# Designing a minibinder for an SMP-30/gluconolactonase/LRE family protein

The target was an SMP-30/gluconolactonase/LRE family protein from Alphaproteobacteria.

Target sequence: MELTAELLLDARDETGEGPVWDGKAQALWWTDIPGKRLHRLDPSSGAHRIFAMPGRVGCFALREAGGLVLAMEQGFATFDPESGAVEILSEPEAGLANHRFNDGRCDPAGRFLAGSMNMAKAAVSGQLWRLDPDKAVTRVAGGVTIANGLAFSPDGKRMYWSDSPAEKVYVFDYDLDTGTPSNQRLFLEKGPAPGRPDGAAVDADGCYWSARWVGNAVVRFTPEGKIDRTIKLPVSRVTMCAFGGPDLRTLYITTACEGMTAEELAAEPLAGGVFVAEPGVQGLPEPSFQG

Starting binder: MRRKREAFREQAENVRQFRETQIRDPEDARIFDSLIEAMRRALESGDIAEARRLARELAEVMERRYPGDVILRNIPRGFLRILA

Computed backbone of the complex, before any changes:
């Protein structure tokens, strides 16, 4: 089954990422990582706020206590949208040159997981960090170049995590009681889906939606790794997707224009936009950080 | 009435960011801004029916100029909900 996404916002993000649906506010959050900005948009009214950040925010989550928890280049932090305050909690990679956080989300129990990368590329030094509600930080996985594709099965017993340059998505058993992944194995590798795996989401049926960097698509994979739906985009650099809307049946899709030549940008004038589709399935509520 | 005026002012400010970045045609931008201001004036004078009529006019113009744009379709709907 094949659909086409529609433009939601011509955001012109350098690298739009980390879309998160705030069900209480009925608004979409996302980050423009190199732009050092967070966006909040209510699609039903057009209300839109942009928040300047003191550094690159790779990913973030809603907090149960209010505001956001961030994984930013300065480390883990909290953000209060009302006051604009950013408070650094910890710097788990302070001793690692050229590292930053990339993709992440909360697990179903409200622990915040964020993956890292070496910005000089080529190094297989990306790690997955877990921030617990008591603010303890644990490294729970590693061995990737660019951490991406983090998502959890509906029952929280499986964790997906990808390495974009390797063109691989792994699946882990996940102990939701402790927040511990184990038994890493290959879920997806180079195959018929175009482009490379970037960010992802899991829907209520347990299917894995993979945004395809330089693939002009978001692709739905069954738990068995079979393609069953494709959403086409008019831009190549598709970065991540998230379910939202009042019934969680809307898929929001972020994209990038960073690093494109003038000729590439002319061919894809909507690159860096935020797109939307109605894919015919329901997503999962995004878990909030319990700290 | 006071709640409606407060909600309208907040929404008008909140859509300014979208207008400034997404409506690049100078004439379309002027039309958008003038209709929002006309709605504000009508609401200040207590003329809710005129404010609602202007919100519907905004919807018609934006659909004609930007057919299929999800946010521009929804902005007038948001004002109509406030003015209900």
């Amino acid at each position: 089954m094949e659909l086409t996404a529609e433009l939601l916002l011509d955001a012109r993000d350098e690298t739009g990422e980390g879309p998160v649906w705030d069900g209480k506010a009925q608004a979409l959050w996302w980050t423009d990582i190199p732009g050092k900005r967070l966006h909040r948009l209510d699609p039903s009214s057009g209300a839109h706020r942009i928040f300047a950040m003191p550094g690159r925010v790779g990913c973030f989550a809603l907090r149960e206590a209010g505001g956001l928890v961030l994984a930013m280049e300065q480390g883990f932090a909290t953000f209060d949208p009302e006051s604009g305050a950013v408070e650094i909690l910890s710097e788990p990679e302070a001793g690692l040159a050229n590292h930053r956080f990339n993709d992440g989300r909360c697990d179903p129990a409200g622990r915040f997981l964020a993956g890292s990368m070496n910005m000089a590329k080529a190094a297989v030094s990306g790690q997955l960090w877990r921030l617990d509600p008591d603010k303890a930080v644990t490294r729970v996985a590693g061995g990737v170049t660019i951490a991406n594709g983090l998502a959890f099965s509906p029952d929280g017993k499986r964790m997906y995590w990808s390495d974009s340059p390797a063109e691989k998505v792994y699946v882990f058993d996940y102990d939701l009681d402790t927040g511990t992944p184990s038994n890493q194995r290959l879920f997806l590798e180079k195959g018929p889906a175009p482009g490379r795996p970037d960010g992802a989401a899991v829907d209520a049926d347990g299917c894995y939606w993979s945004a395809r960097w330089v693939g002009n698509a978001v692709v739905r994979f069954t738990p068995e790794g079979k393609i069953d739906r494709t959403i086409k985009l008019p831009v190549s650099r598709v970065t991540m997707c998230a379910f939202g809307g009042p019934d969680l049946r809307t898929l929001y899709i972020t994209t990038a224009c960073e690093g494109m030549t003038a000729e590439e940008l002319a061919a894809e004038p909507l690159a860096g936009g935020v797109f939307v589709a109605e894919p015919g399935v329901q997503g999962l509520p995004e878990p909030s950080f319990q700290g | 009435m006071r709640r409606k005026r407060e909600a309208f002012r907040e929404q008008a400010e909140n859509v300014r960011q979208f207008r400034e970045t997404q409506i690049r045609d100078p004439e379309d931008a002027r039309i958008f801004d003038s209709l929002i201001e006309a709605m504000r004036r009508a609401l200040e004078s207590g003329d809710i029916a005129e404010a609602r009529r202007l919100a519907r006019e905004l919807a018609e113009v934006m659909e004609r100029r930007y057919p299929g744009d999800v946010i521009l379709r929804n902005i007038p709907r948001g004002f109509l909900r406030i003015l209900a």

Every structure and every effect on binding described here was computed, not measured.

## Helix 4 and the target's L8 and P43–S45

In trial 1, I71L reduced predicted binding. I71, on the binder's helix 4, had rested against the target's L8, L41 and P43, a nonpolar patch suited to a hydrophobic side chain. Leucine is the same size but branches farther from the backbone. The variant could not be placed on the target with confidence, so its contacts were unknown.

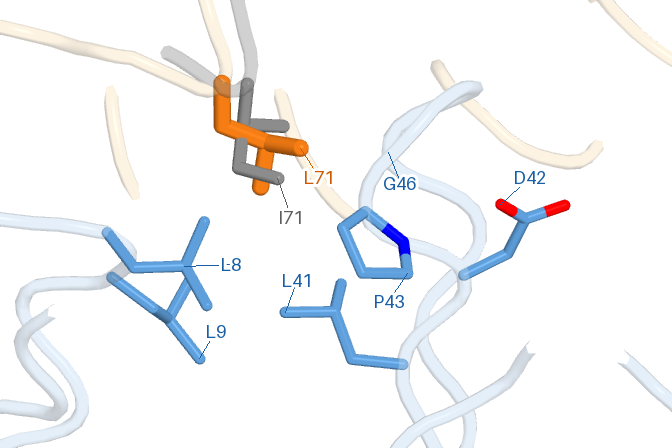
I71L near the target's L8, L41 and P43, with the old side chain in gray, the new one in orange and target residues in blue. Here and below, any dashes link polar atoms that lie close in one sampled model; the description keeps to bonds found in a majority of the models.

Trial 2, I71V, also gave a predicted loss and no reliable bound model. Valine keeps isoleucine's branching but is one carbon shorter, and may have filled the patch less well.

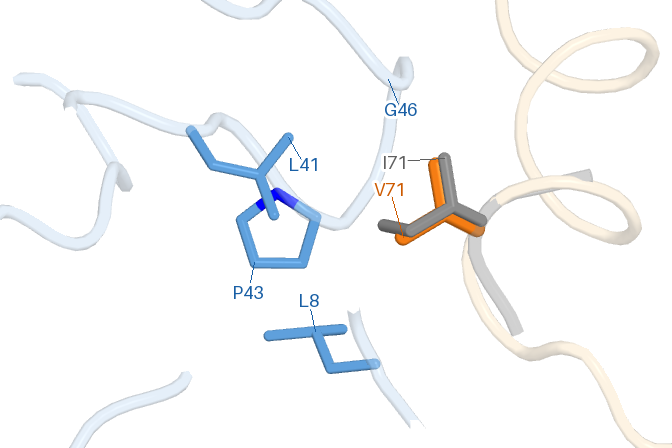
I71V near the target's L8, L41 and P43.

With G78A in trial 3, predicted binding was much stronger. Glycine at this helix 4 position had made no consistent contact, whereas alanine's methyl group lay against the target's S45. Alanine also favors a helix more than glycine does, so it may have steadied the binder as well as adding contact. This design became the parent.

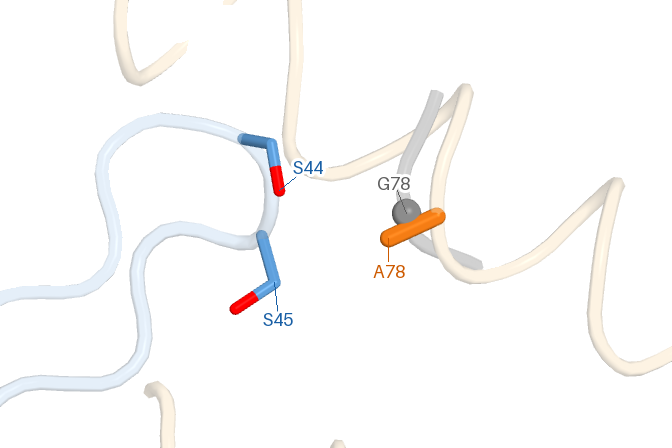
G78A beside the target's S44 and S45.

Trial 4 repeated I71L on the new parent, and predicted binding was weaker. Isoleucine had touched the target's L8 and P43, while leucine reached L9 and L41 as well. The extra contacts did not explain the loss, though isoleucine's particular shape may have fitted better. I71 stayed.

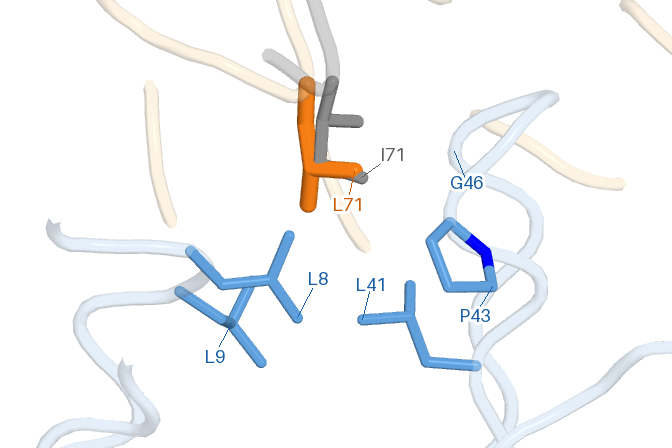
I71L among the target's L8, L9, L41 and P43.

## The loop before helix 4 and the target's edge strand

D69F, in trial 5, improved predicted binding. The aspartate in this binder loop had no lasting contact, but phenylalanine lay across the target's L7, L8 and L9. Next door, the binder's V70 gained contact with the target's E6 and a backbone hydrogen bond to L7, while the binder's R24 bonded to the backbone of the target's D10.

Helix 1 gave up some contacts with the target's G46, H48 and I50. Covering the leucines with a nonpolar ring, and pairing backbones beside it, probably outweighed that cost. F69 was carried forward.

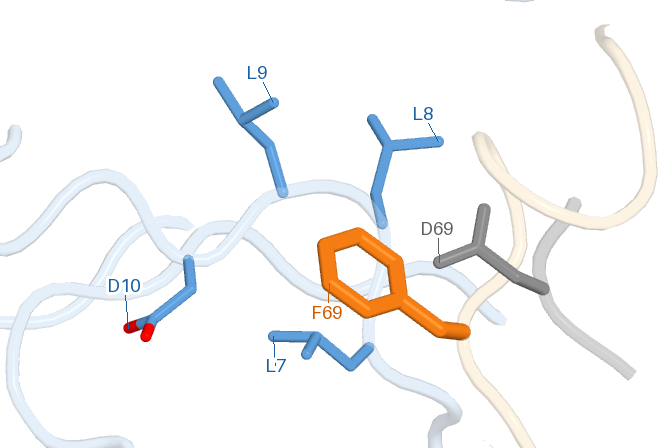
D69F alongside the target's L7, L8 and L9.

## Helix 1 and the target's S45–H48

Trial 6 made the replacement Q11L, with a predicted loss. Q11, on the binder's helix 1, had hydrogen-bonded to the backbone of the target's S45. Leucine still touched that residue but had no polar group to offer, which likely hurt. The binder's R24 and R81 also lost hydrogen bonds to the target, and F69 lost contact with the target's L9. The parent kept Q11.

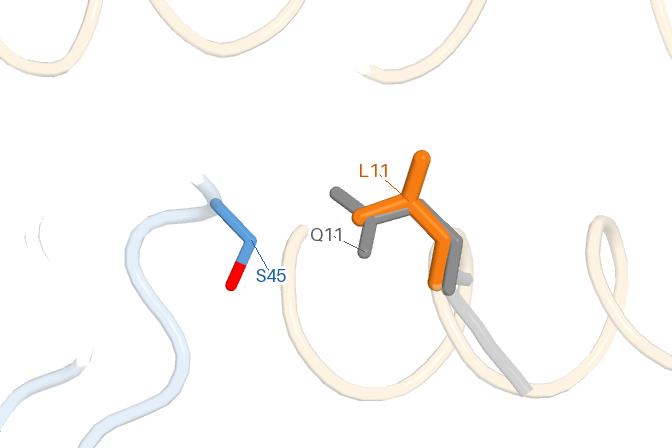
Q11L next to the target's S45.

Predicted binding was stronger with F18Y in trial 7. Phenylalanine on helix 1 had leaned on the target's L9. Tyrosine preserved this contact, reached the target's G46 and hydrogen-bonded to its backbone, presumably through the added hydroxyl. The site seemed to suit a ring with a polar tip.

Three more hydrogen bonds appeared, linking the binder's Q17, T21 and I71 to the target's H48, R12 and L8, respectively. Q17 lost its packing against H48, and the binder's R24 lost some contact with the target's D10 and R12. The Y18 design became the parent.

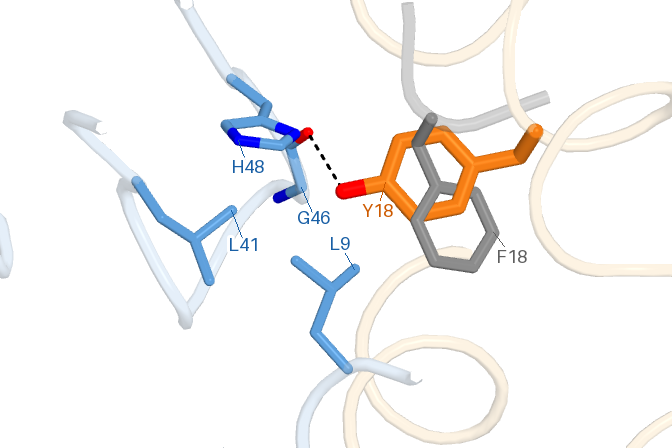
F18Y near the target's L9, G46 and H48.

## Along the target's E6–L9

In trial 8, F69L left predicted binding essentially unchanged. The parent's phenylalanine touched the target's L7 and L8, whereas leucine touched L7 and L9. A backbone hydrogen bond between the binder's G68 and the target's L7 disappeared. An aromatic ring was apparently not essential here, but leucine offered no advantage and F69 remained.

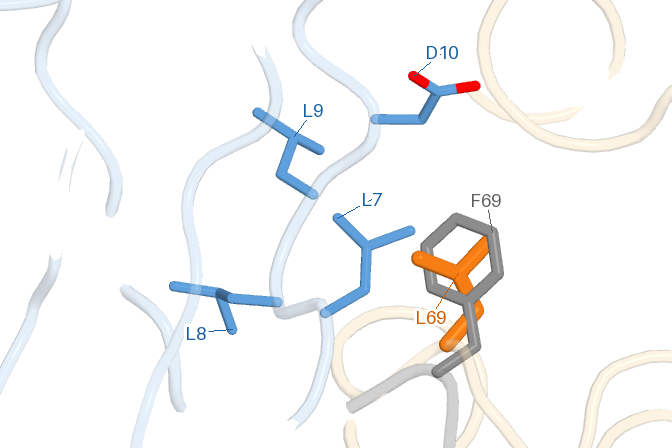
F69L against the target's L7, L8 and L9.

Trial 9, G68V, caused a large predicted loss. Valine kept this loop position's backbone hydrogen bond to the target's L7 and added packing against it. On helix 1, however, Y18 let go of the target's G46 and bonded to the backbone of L8 instead, and Q17 lost its bond to the target's H48. Glycine allows backbone angles that valine resists, so the replacement may have strained the loop and shifted the binder. G68 was retained.

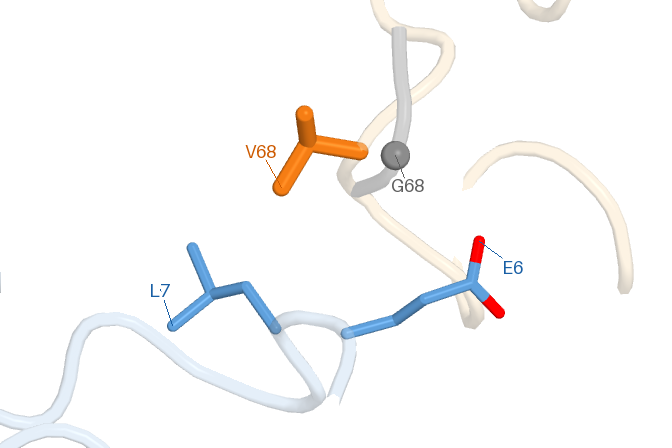
G68V beside the target's E6 and L7.

## Helix 4 and its adjoining loop

N74M, in trial 10, made little difference to predicted binding. Asparagine on helix 4 had hydrogen-bonded to the backbone of the target's P43, while methionine rested on S44. The binder also lost Q17's bond to the target's H48 and F69's contact with the target's L8. The new packing may have offset these losses, and the parent stayed as it was.

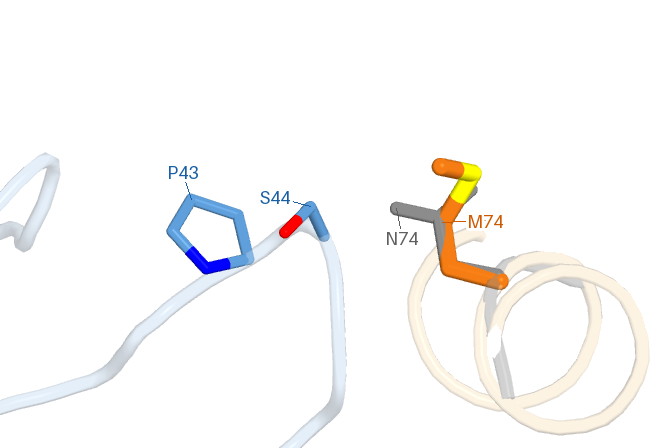
N74M near the target's P43 and S44.

Predicted binding was also about the same with R73Q in trial 11. R73, on helix 4, had formed a salt bridge with the target's E6. Glutamine found no regular partner, and the binder's F69 slipped off the target's L8. The salt bridge seemed to contribute little, as is common for charge pairs exposed to water. The replacement was not adopted.

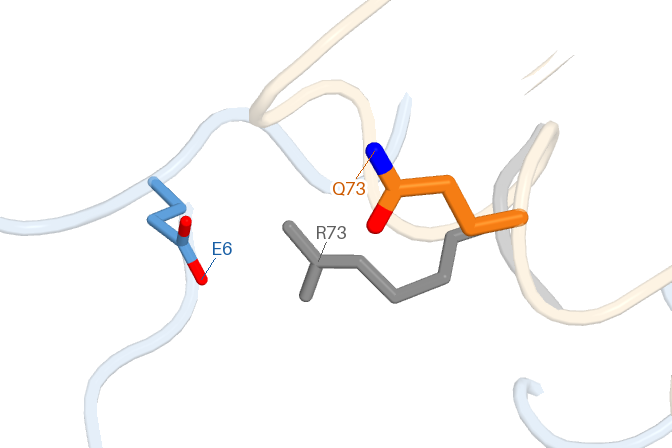
R73Q near the target's E6.

Trial 12 tried F69M, and predicted binding was much weaker. Phenylalanine had covered the target's L7 and L8, but methionine touched only L7. The binder's Q17, Y18 and T21 lost their hydrogen bonds to the target's H48, G46 and R12. Since leucine had been tolerated, being nonpolar was apparently not enough. A ring or branched side chain may have braced the loop better than flexible, unbranched methionine. F69 stayed.

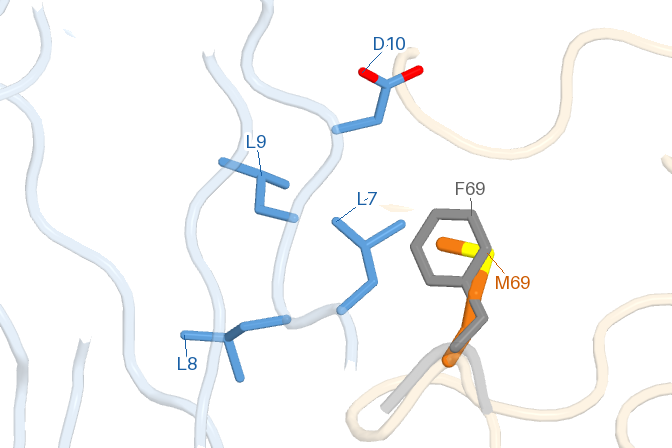
F69M alongside the target's L7, L8 and L9.

R73L brought a large predicted loss in trial 13. Leucine gave up the salt bridge to the target's E6 and made no stable contact, but so had glutamine, so the missing bridge could not alone explain the result. Helix 1 also rearranged: Y18 left the target's G46 and Q17 traded its bond to the target's H48 for packing, while the binder's N14 and V15 gained contacts nearby. Position 73 may prefer a polar side chain, though the link to helix 1 was unclear. R73 was kept.

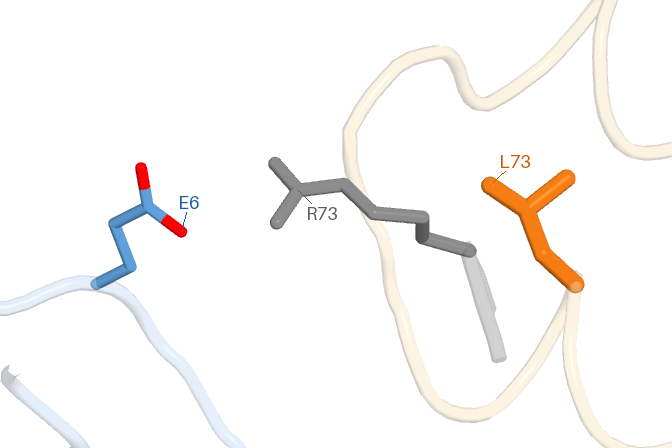
R73L near the target's E6.

In trial 14, I71R sharply reduced predicted binding. The parent's I71 sat against the target's L8, L41, P43 and G46, with a backbone hydrogen bond to L8. The arginine variant had no trustworthy bound model. A long, charged side chain was probably a poor match for this nonpolar patch, and isoleucine remained.

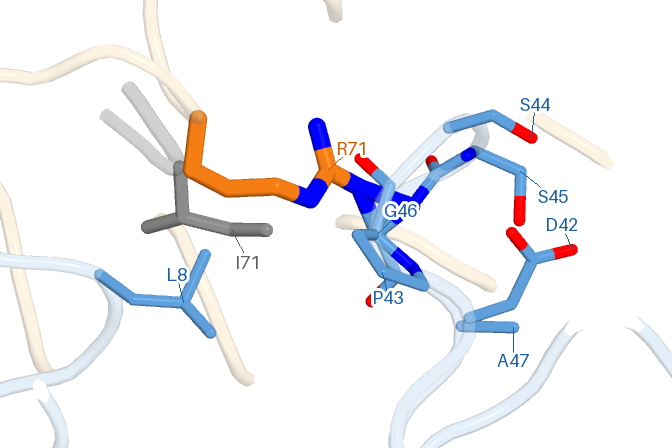
I71R near the target's L8, P43 and G46.

Trial 15, R81K, left predicted binding roughly unchanged. Arginine on helix 4 had hydrogen-bonded to the backbone of the target's S44. The shorter lysine made no persistent contact, although the binder's N74 now touched S44. The bond appeared dispensable, and the parent kept R81.

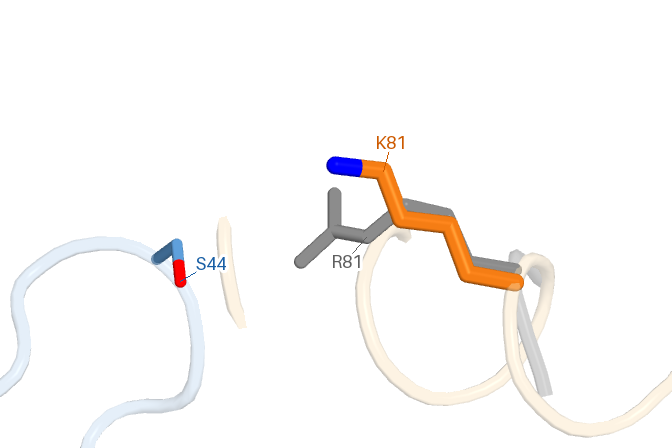
R81K beside the target's S44.

## What this target wants

The best design combined G78A, D69F and F18Y, and its predicted binding was much stronger than the starting binder's.

Final binder: MRRKREAFREQAENVRQYRETQIRDPEDARIFDSLIEAMRRALESGDIAEARRLARELAEVMERRYPGFVILRNIPRAFLRILA

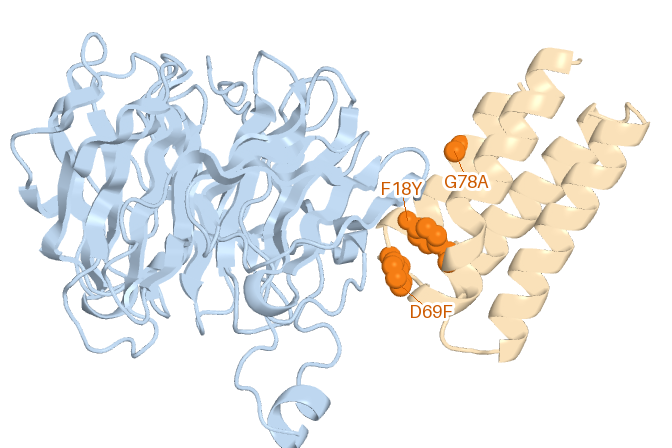
The final complex, with the target in pale blue, the binder in pale orange and the side chains that differ from the start as orange spheres.

The predictions favored a binder that covered the target's L7–L9 with nonpolar side chains and paired with that strand's backbone through binder positions 68, 70 and 71. They preferred isoleucine at 71 over leucine, valine or arginine. Binder position 69 suited phenylalanine or leucine, but not aspartate or methionine, and glycine at 68 was far better than valine.

Along the target's S45–G46, the predictions favored a small alanine at binder position 78, with glutamine at 11 and tyrosine at 18 hydrogen-bonding to the target's backbone. Binder positions 74 and 81 each tolerated the replacement tried, and 73 accepted arginine or glutamine. Leucine at 11 or 73 was best avoided, as were replacements that disturbed Y18: its bond to the target's G46 vanished in every large predicted loss that still gave a reliable model.